# Fitting a nanobody to the side of a PilZ domain

How does a binder grip a surface where oily and charged side chains lie side by side? This site on a PilZ domain-containing protein from Oxalobacteraceae spreads valines and a methionine across its strands, next to a loop with two prolines, while lysine, glutamate and glutamine sit close by. Covering nonpolar groups is generally favorable, but stripping water from polar ones has a price.

The target sequence: MLVDQRSGARKIVRSKAVVVMDGLPPAQGRTLDISATGLSLTFDHKLGTGDIGMVSFELFVEGKAQVLTCRSRVNYCIFSGDHFKIGFQFMNPDMATMATINKFLR

The starting binder, a 116-residue nanobody: QLQLVESGGGLVQAGGSLRLSCTASGSTFAMGWFRQGPGKEREFVAYIFWHTGSATYADSVKGRFTISRDNAKNTLYLQMNSLKSEDTAVYYCAARRSIWNGDDVWGKGTRVTVSS

Co-folded model of the target and the binder:
């Protein structure tokens, strides 16, 4: 039986994000989707699997925009035309952040 | 309009310390320090997300420099310890007003010279 490595529901989210990889300057991306465990986005730069950084993004929850910042690890980086698709796994997000994400996913 | 006012640059001997300050005239999403040495391109030094206090550093300054902020004063700091001659540069404060606005606001810069 094949098991989807991405546990839980994923929801489409189209917004800007700020990505600050450890040791590198900040750069902008655009979100694709989010789950309870991670976020995918498009990005102009190649990143390595296992690279760690901070990802800041916006969710609209209960009619309000909320900006979240999560320490995250790169799960994958896939070339897609003239951009990269990056999958991030959240690393130990705090309870308030997870509560906001879970409200968005409902 | 967001304005940034920098201070704290100067001449210091190698191994010494300096503290840079940058006061913002309003709220920011994130702020950081960049620098440009003689004949070099501007390079990243440190960055802080304002509301969380989460920070990241260029590899060349990790363990020696500390970025911090004072929410009450809208002031960003860079504590620079164990300074080396290669740290000689004009240091720029930069701010992002919101996650949406890709146009950063920049200060005029403050010069740091590290002598042997």
């Amino acid at each position: 039986m094949l098991v989807d490595q991405r546990s839980g529901a994923r929801k489409i989210v189209r917004s800007k994000a700020v990505v600050v990889m450890d040791g590198l300057p900040p750069a902008q991306g655009r979100t694709l989707d989010i789950s309870a465990t991670g976020l995918s986005l498009t990005f102009d730069h190649k990143l390595g699997t296992g690279d760690i950084g901070m990802v800041s993004f916006e969710l609209f929850v209960e009619g309000k925009a909320q900006v979240l910042t999560c320490r995250s690890r790169v799960n994958y980086c896939i070339f897609s035309g003239d951009h990269f698709k990056i999958g991030f796994q959240f690393m130990n997000p705090d309870m308030a952040t997870m509560a906001t994400i879970n409200k968005f996913l409902r | 309009q967001l304005q940034l006012v920098e201070s704290g640059g100067g001449l210091v001997q190698a191994g010494g310390s300096l503290r840079l300050s940058c006061t913002a005239s309003g709220s920011t999403f994130a702020m950081g320090w960049f620098r440009q040495g003689p004949g070099k391109e501007r390079e990243f030094v440190a960055y802080i997300f304002w509301h969380t206090g989460s920070a990241t550093y260029a590899d060349s300054v990790k363990g020696r420099f500390t970025i911090s902020r004072d929410n009450a004063k809208n002031t960003l700091y860079l504590q620079m310890n164990s300074l080396k001659s290669e740290d000689t540069a004009v240091y720029y404060c930069a701010a992002r007003r919101s996650i949406w606005n890709g146009d950063d606001v920049w200060g005029k810069g403050t010069r740091v010279t590290v002598s042997s």

The structures here are computer models, and every effect on binding is predicted from them rather than measured. Residues are numbered sequentially along each chain, without an antibody numbering scheme.

At the start, the binder's F29, F49 and T56 rest on the target's strands, its F34, F44 and Y47 gather around the proline loop, and its third binding loop, CDR3, contributes R96, I99 and W100. Each candidate makes one mutation in the template, meaning the best design so far, and is compared with it.

## 1. Y to L at position 47

Does Y to L at position 47 make a tighter or a looser binder than the template? Looser, by prediction.

The binder's Y47 lies against target V20 and P26, bridging a strand and the proline loop. Leucine is hydrophobic too, but may lack the reach and flat face to span them. The candidate has no reliable modeled pose, so this remains an inference. Y47 stays.

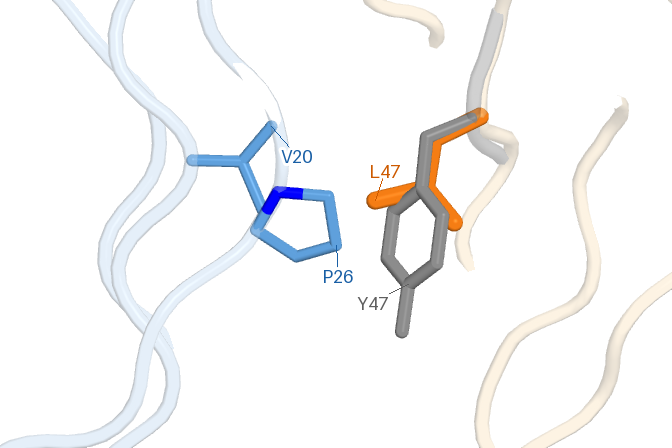
Y to L at position 47, overlaid on the template's pose, with the old side chain gray, the new one orange and target V20 and P26 blue. Throughout, dashed lines are the polar contacts of just the one model drawn; the text goes by what most predictions agree on, which may be fewer bonds.

## 2. G to D at position 102

Is the candidate with G to D at position 102 a stronger binder or a weaker one? It is predicted to be stronger.

In CDR3, G102 only grazes target Q28. Aspartate adds a negative charge and forms a salt bridge with target K16, the likely source of the gain. Binder R96 loses its packing against target V18 along the way, but the balance is favorable, and D102 joins the template.

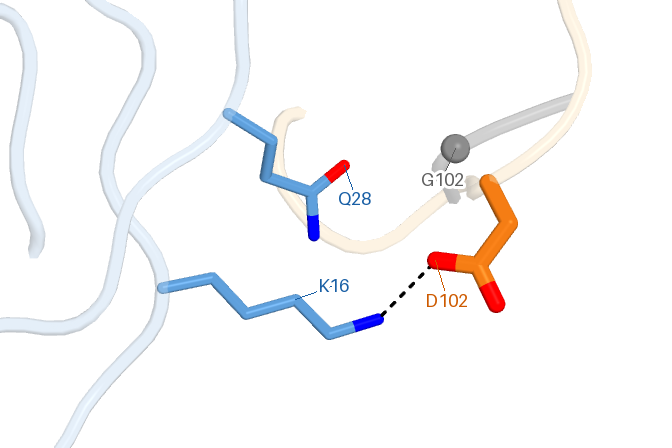
G to D at position 102, with target K16 and Q28.

## 3. W to F at position 100

Should W to F at position 100 go forward into affinity maturation? No, it is expected to undermine binding.

The binder's W100 makes a backbone hydrogen bond to target K16, and both packs against and hydrogen-bonds to target E58. Phenylalanine keeps the backbone bond and the packing but loses the bond to E58. A ring that covers a carboxylate without offering it a partner is plausibly a poor trade. The template is unchanged.

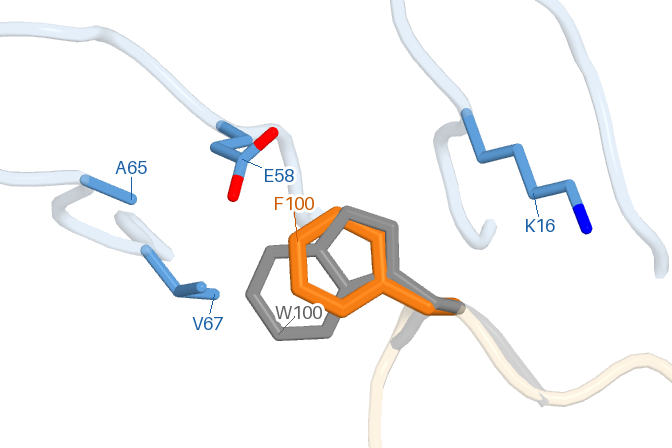
W to F at position 100, with target K16, E58, A65 and V67.

## 4. I to Q at position 99

Gain, loss or no change from I to Q at position 99? A large predicted loss.

I99, in the binder's CDR3, nestles against target F57 and V67, both hydrophobic. With glutamine, the complex cannot be modeled with confidence. A polar amide probably makes a poor substitute for branched hydrocarbon on this patch, and I99 is kept.

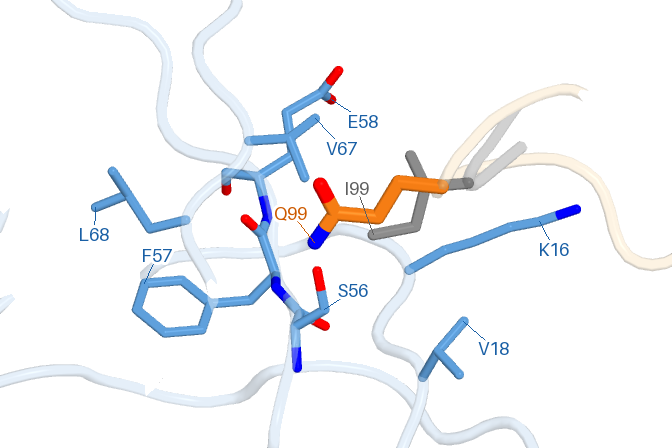
I to Q at position 99, overlaid on the template's pose, with target residues including S56, F57, E58 and V67.

## 5. T to Y at position 56

True or false: the candidate with T to Y at position 56 would outperform the template. False, it is predicted to bind far more weakly.

The binder's small T56 sits against target V20, next to the backbone hydrogen bond between binder Y57 and target G23. Tyrosine leaves the binding geometry uncertain. Its long, rigid side chain may not fit where the chains approach so closely. The mutation is dropped.

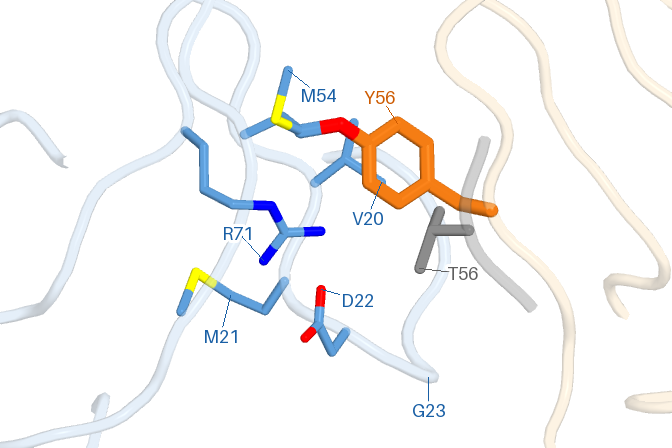
T to Y at position 56, with target V20, M21, D22, G23, M54 and R71.

## 6. F to R at position 29

Is F to R at position 29 an improvement on the template? No, predicted binding takes a long step backward.

F29, in the binder's first binding loop, covers target V18, S56 and V67, an uncharged patch running across the strands. The arginine candidate finds no convincing pose. Burying a charge between valines would presumably be costly, and F29 remains.

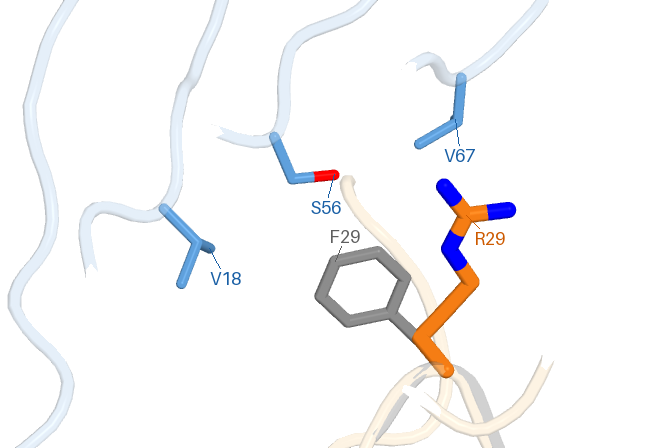
F to R at position 29, overlaid on the template's pose, with target V18, S56 and V67.

## 7. W to S at position 100

Does W to S at position 100 tighten or loosen binding? The prediction is that it tightens it.

Serine gives up both of tryptophan's interactions with target E58 and keeps the backbone hydrogen bond to target K16. Lost contacts alone do not explain a gain. One reading that also fits phenylalanine is that a ring beside E58 carries a cost, which tryptophan partly repays with a hydrogen bond and serine avoids altogether. S100 joins D102 in the template.

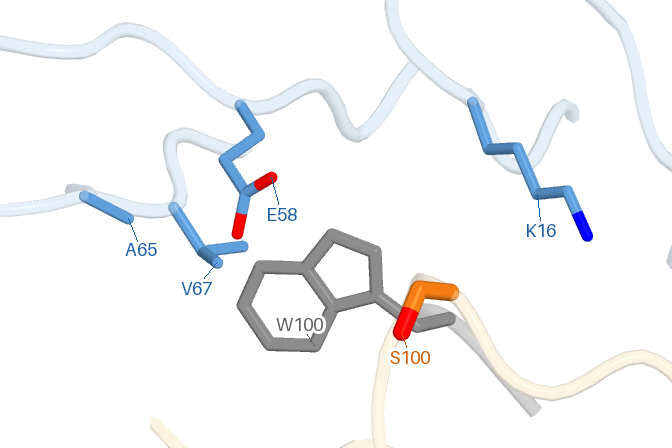
W to S at position 100, with target K16, E58, A65 and V67.

## 8. R to S at position 96

Which better describes the candidate with R to S at position 96, stronger or weaker? Much weaker, according to the models.

In the template, R96 near the base of CDR3 only brushes target V18 and Q28, yet serine leaves the binder without a dependable pose. Such light contacts do not account for so large an effect. Arginine may help shape its own loop, and it stays.

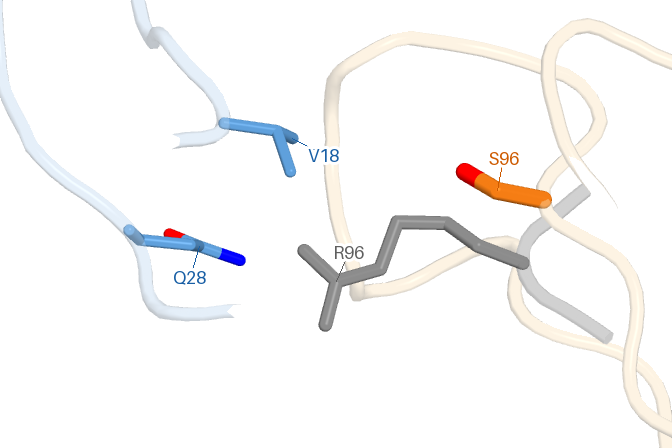
R to S at position 96, with target V18 and Q28.

## 9. F to S at position 29

Does F to S at position 29 belong in an affinity-maturation round? No, it is predicted to damage binding severely.

Serine is small and polar, and probably leaves bare much of what the binder's ring covers on target V18, S56 and V67. No trustworthy pose emerges. Since serine is neutral, the trouble at this position seems to go beyond arginine's charge. The template keeps F29.

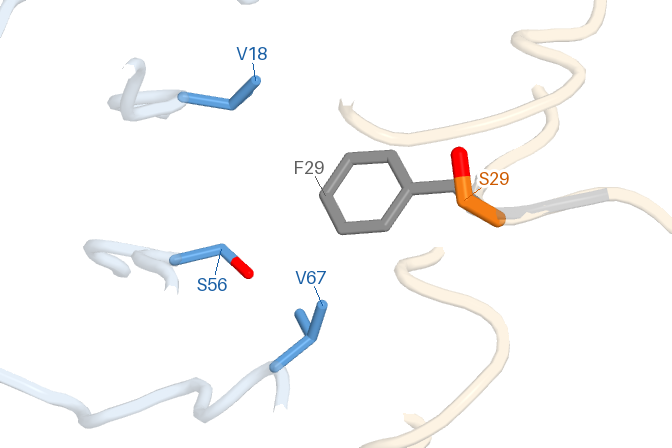
F to S at position 29, overlaid on the template's pose, with target V18, S56 and V67.

## 10. R to N at position 96

Does R to N at position 96 bring a gain, a loss or no change? A large loss in computed binding.

Where the binder's arginine skims target V18 and Q28, asparagine holds no consistent contact with the target. Its amide can donate hydrogen bonds, but from a much shorter, uncharged side chain. Polarity alone appears insufficient, so R96 is retained.

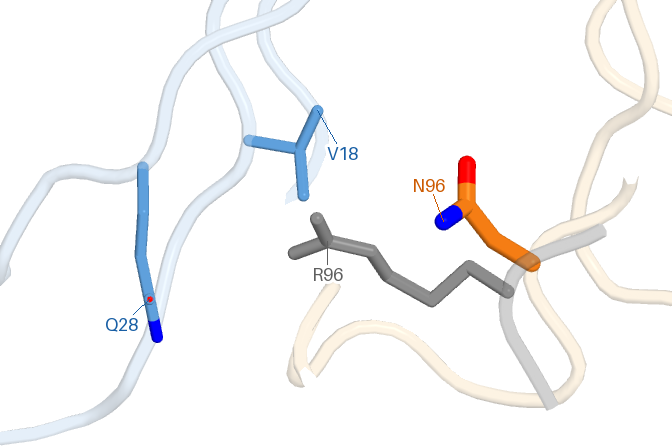
R to N at position 96, with target V18 and Q28.

## 11. R to L at position 96

True or false: R to L at position 96 would beat the template. False, its predicted binding falls far short.

Leucine makes the same glancing contact with target V18 and Q28 as arginine, and binder I99 even gains packing against target K16. The contacts therefore leave the loss unexplained. Arginine's charge or hydrogen-bonding tip may be what is missing. The template stands.

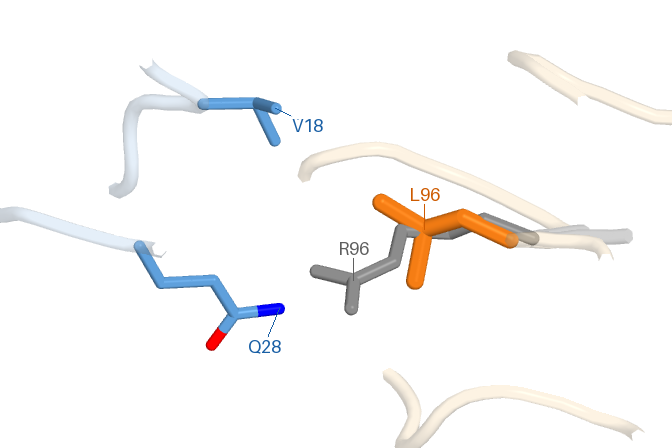
R to L at position 96, with target V18 and Q28.

## 12. R to T at position 96

Does R to T at position 96 improve on the template? No, it is a major setback for modeled binding.

Threonine fails to sustain even arginine's light touch on target V18 and Q28. Binder I99 again picks up packing against target K16, and again that does not rescue the candidate. A short, branched side chain seems unable to do arginine's job, and R96 stays.

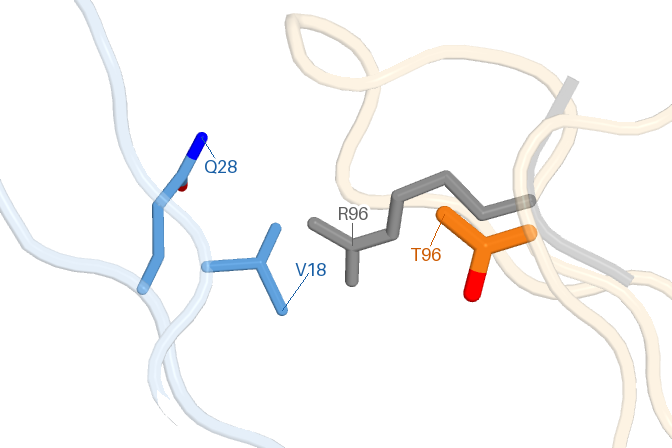
R to T at position 96, with target V18 and Q28.

## 13. T to S at position 52

Is the candidate with T to S at position 52 tighter or looser than the template? Far looser, by prediction.

T52, in the binder's second binding loop, scarcely reaches target T69, and serine removes only a methyl group. Even so, the pose becomes uncertain. That faint contact offers little explanation, though threonine's branching might steady the loop. T52 is kept.

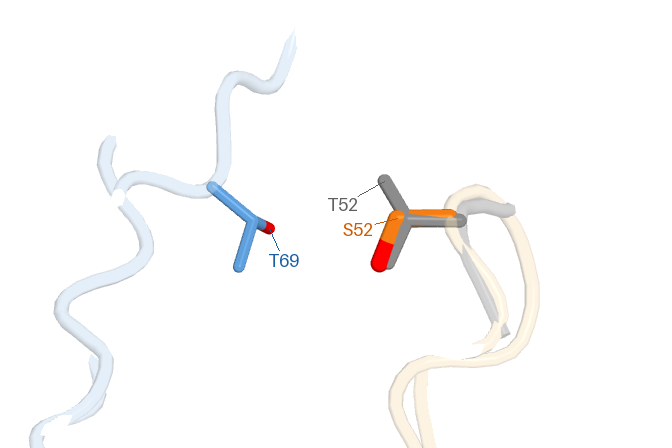
T to S at position 52, overlaid on the template's pose, with target T69.

## 14. F to N at position 29

Does F to N at position 29 give a stronger binder or a weaker one? A much weaker one in the models.

Asparagine offers a small polar amide where the binder's ring lies across target V18, S56 and V67, and the candidate cannot be placed reliably. Together with arginine and serine, it suggests that this patch needs broad nonpolar cover. F29 remains.

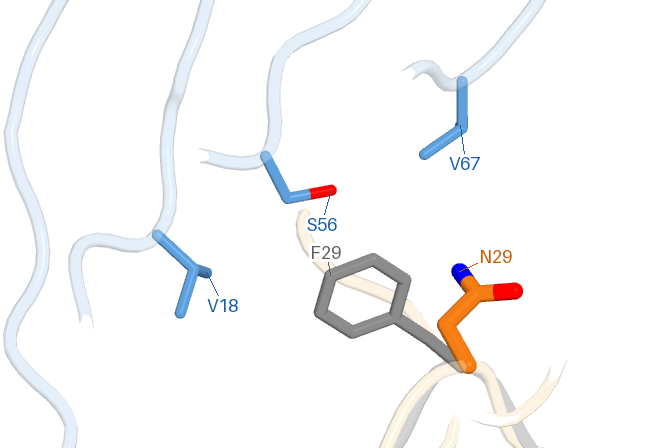
F to N at position 29, overlaid on the template's pose, with target V18, S56 and V67.

## 15. F to R at position 49

Should F to R at position 49 be carried into affinity maturation? No, it is expected to weaken binding sharply.

The binder's F49 sits at the heart of the interface, against target V18, V20, M54, S56 and T69. Arginine yields no well-defined complex. None of those neighbors can offset a positive charge, which likely makes it expensive to bury. F49 stays.

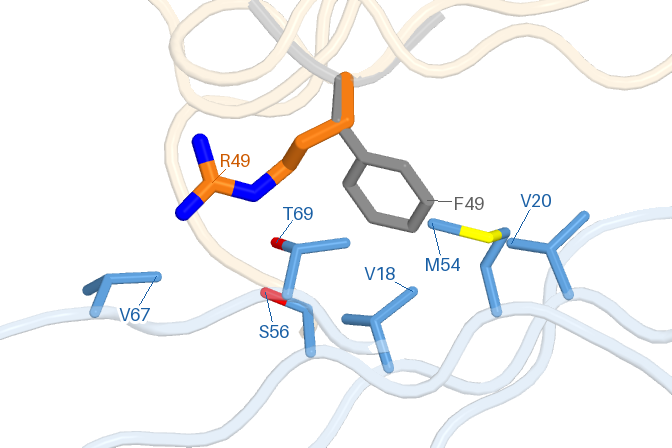
F to R at position 49, overlaid on the template's pose, with target V18, V20, M54, S56, V67 and T69.

## 16. T to Y at position 56, with S100 in place

Gain, loss or no change from T to Y at position 56, now that the template carries S100? Once more, a large predicted loss.

Threonine still rests on target V20, and tyrosine again gives no credible pose. Seeing the same result in both backgrounds points to a local problem, perhaps the size and stiffness of the ring. The mutation is left out.

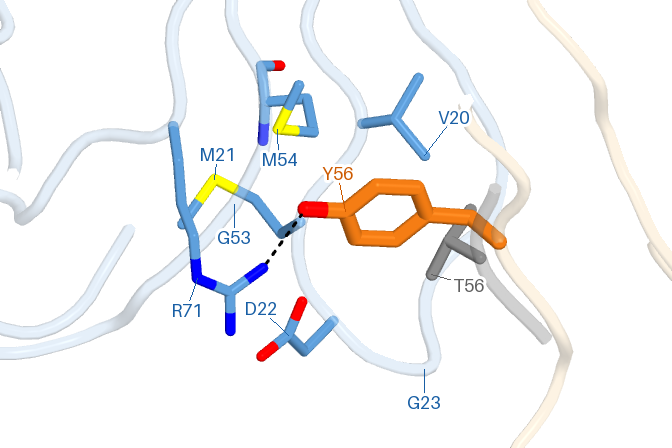
T to Y at position 56, with target residues including V20, D22, G23, G53 and M54.

## 17. R to H at position 96

True or false: the candidate with R to H at position 96 would outdo the template. False, it is predicted to bind less well.

Histidine grazes target V18 and Q28 just as arginine does, so the contacts do not tell them apart. The loss is milder than with serine, asparagine, leucine or threonine, perhaps because a flat, nitrogen-bearing ring partly imitates arginine's tip. R96 is retained.

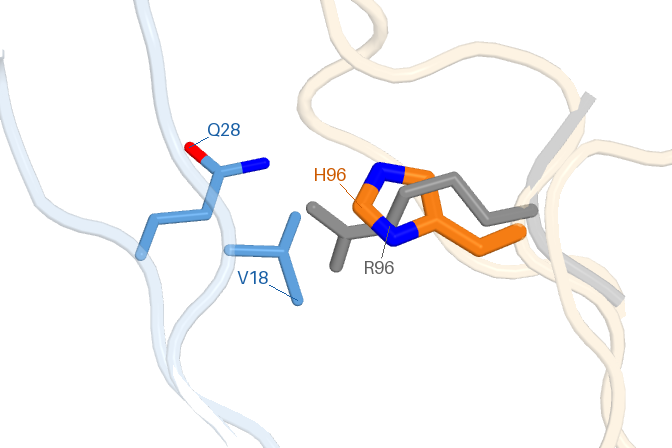
R to H at position 96, with target V18 and Q28.

## 18. T to L at position 56

Is T to L at position 56 an improvement over the template? Yes, predicted binding improves.

Leucine keeps threonine's contact with target V20 and extends the packing to target D22 and M54. Valine and methionine are natural partners for an aliphatic side chain. Leucine seems large enough to fill spare room, yet compact enough to fit where tyrosine may not. L56 joins S100 and D102 in the template.

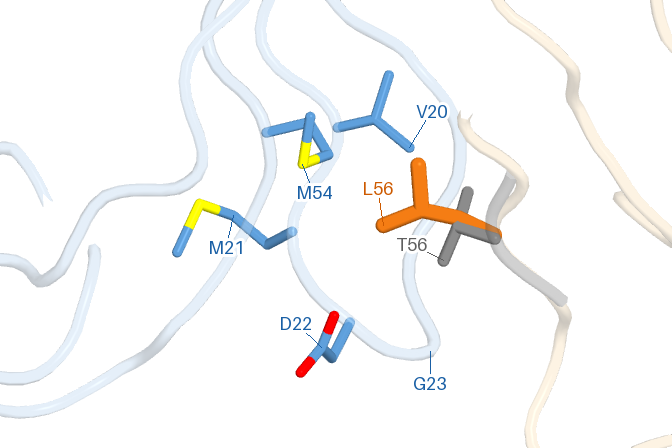
T to L at position 56, with target V20, M21, D22, G23 and M54.

## 19. Y to V at position 47

Relative to the template, does Y to V at position 47 bind more tightly or more loosely? Much more loosely, the models predict.

Valine is probably too short to bridge target V20 and P26 as the binder's tyrosine does, and its pose is unresolved. With leucine also losing ground here, hydrophobicity alone seems a poor replacement for the ring. Y47 stays.

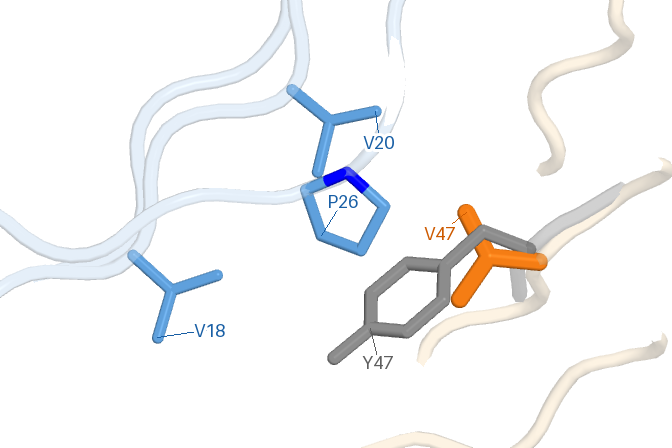
Y to V at position 47, overlaid on the template's pose, with target V18, V20 and P26.

## What this target wants from a binder

The best design overall combines T to L at position 56, W to S at position 100 and G to D at position 102. It is predicted to bind far better than the start, and its interface is modeled with confidence.

Its sequence: QLQLVESGGGLVQAGGSLRLSCTASGSTFAMGWFRQGPGKEREFVAYIFWHTGSALYADSVKGRFTISRDNAKNTLYLQMNSLKSEDTAVYYCAARRSISNDDDVWGKGTRVTVSS

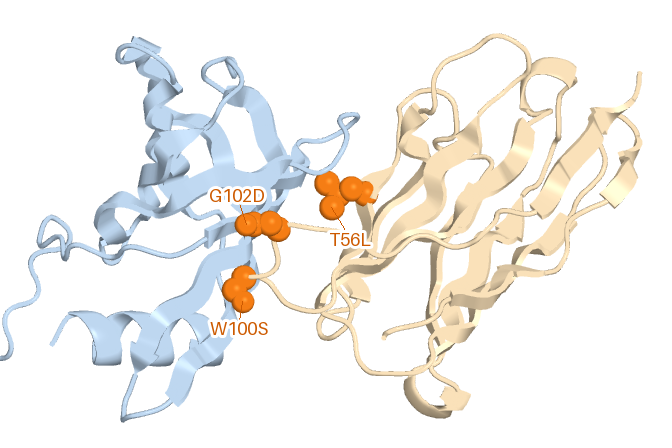
The whole final complex, with the target pale blue, the binder pale orange and the side chains that differ from the start as orange spheres.

The predictions favor a nonpolar center. Binder F29 and F49 lay aromatic rings over the strands around target V18 and S56, I99 covers target F57 and V67, and Y47 spans target V20 and P26. Position 56 does best with a medium-sized aliphatic side chain that reaches target M54. Binder F34 and F44 on the proline loop, and the backbone bond from Y57 to target G23, complete this surface, though no candidate tests them.

In CDR3, the predictions favor an acidic side chain at 102 to pair with target K16, and a small serine at 100 that keeps the backbone bond to that same lysine. They also favor keeping binder R96 and, in the second binding loop, T52, both of which matter more than their modest contacts suggest.

The changes to avoid, by these predictions, are polar or charged replacements at binder positions 29, 49 and 99, smaller aliphatic side chains at 47, tyrosine at 56, and an aromatic ring at 100, especially one that cannot hydrogen-bond to target E58.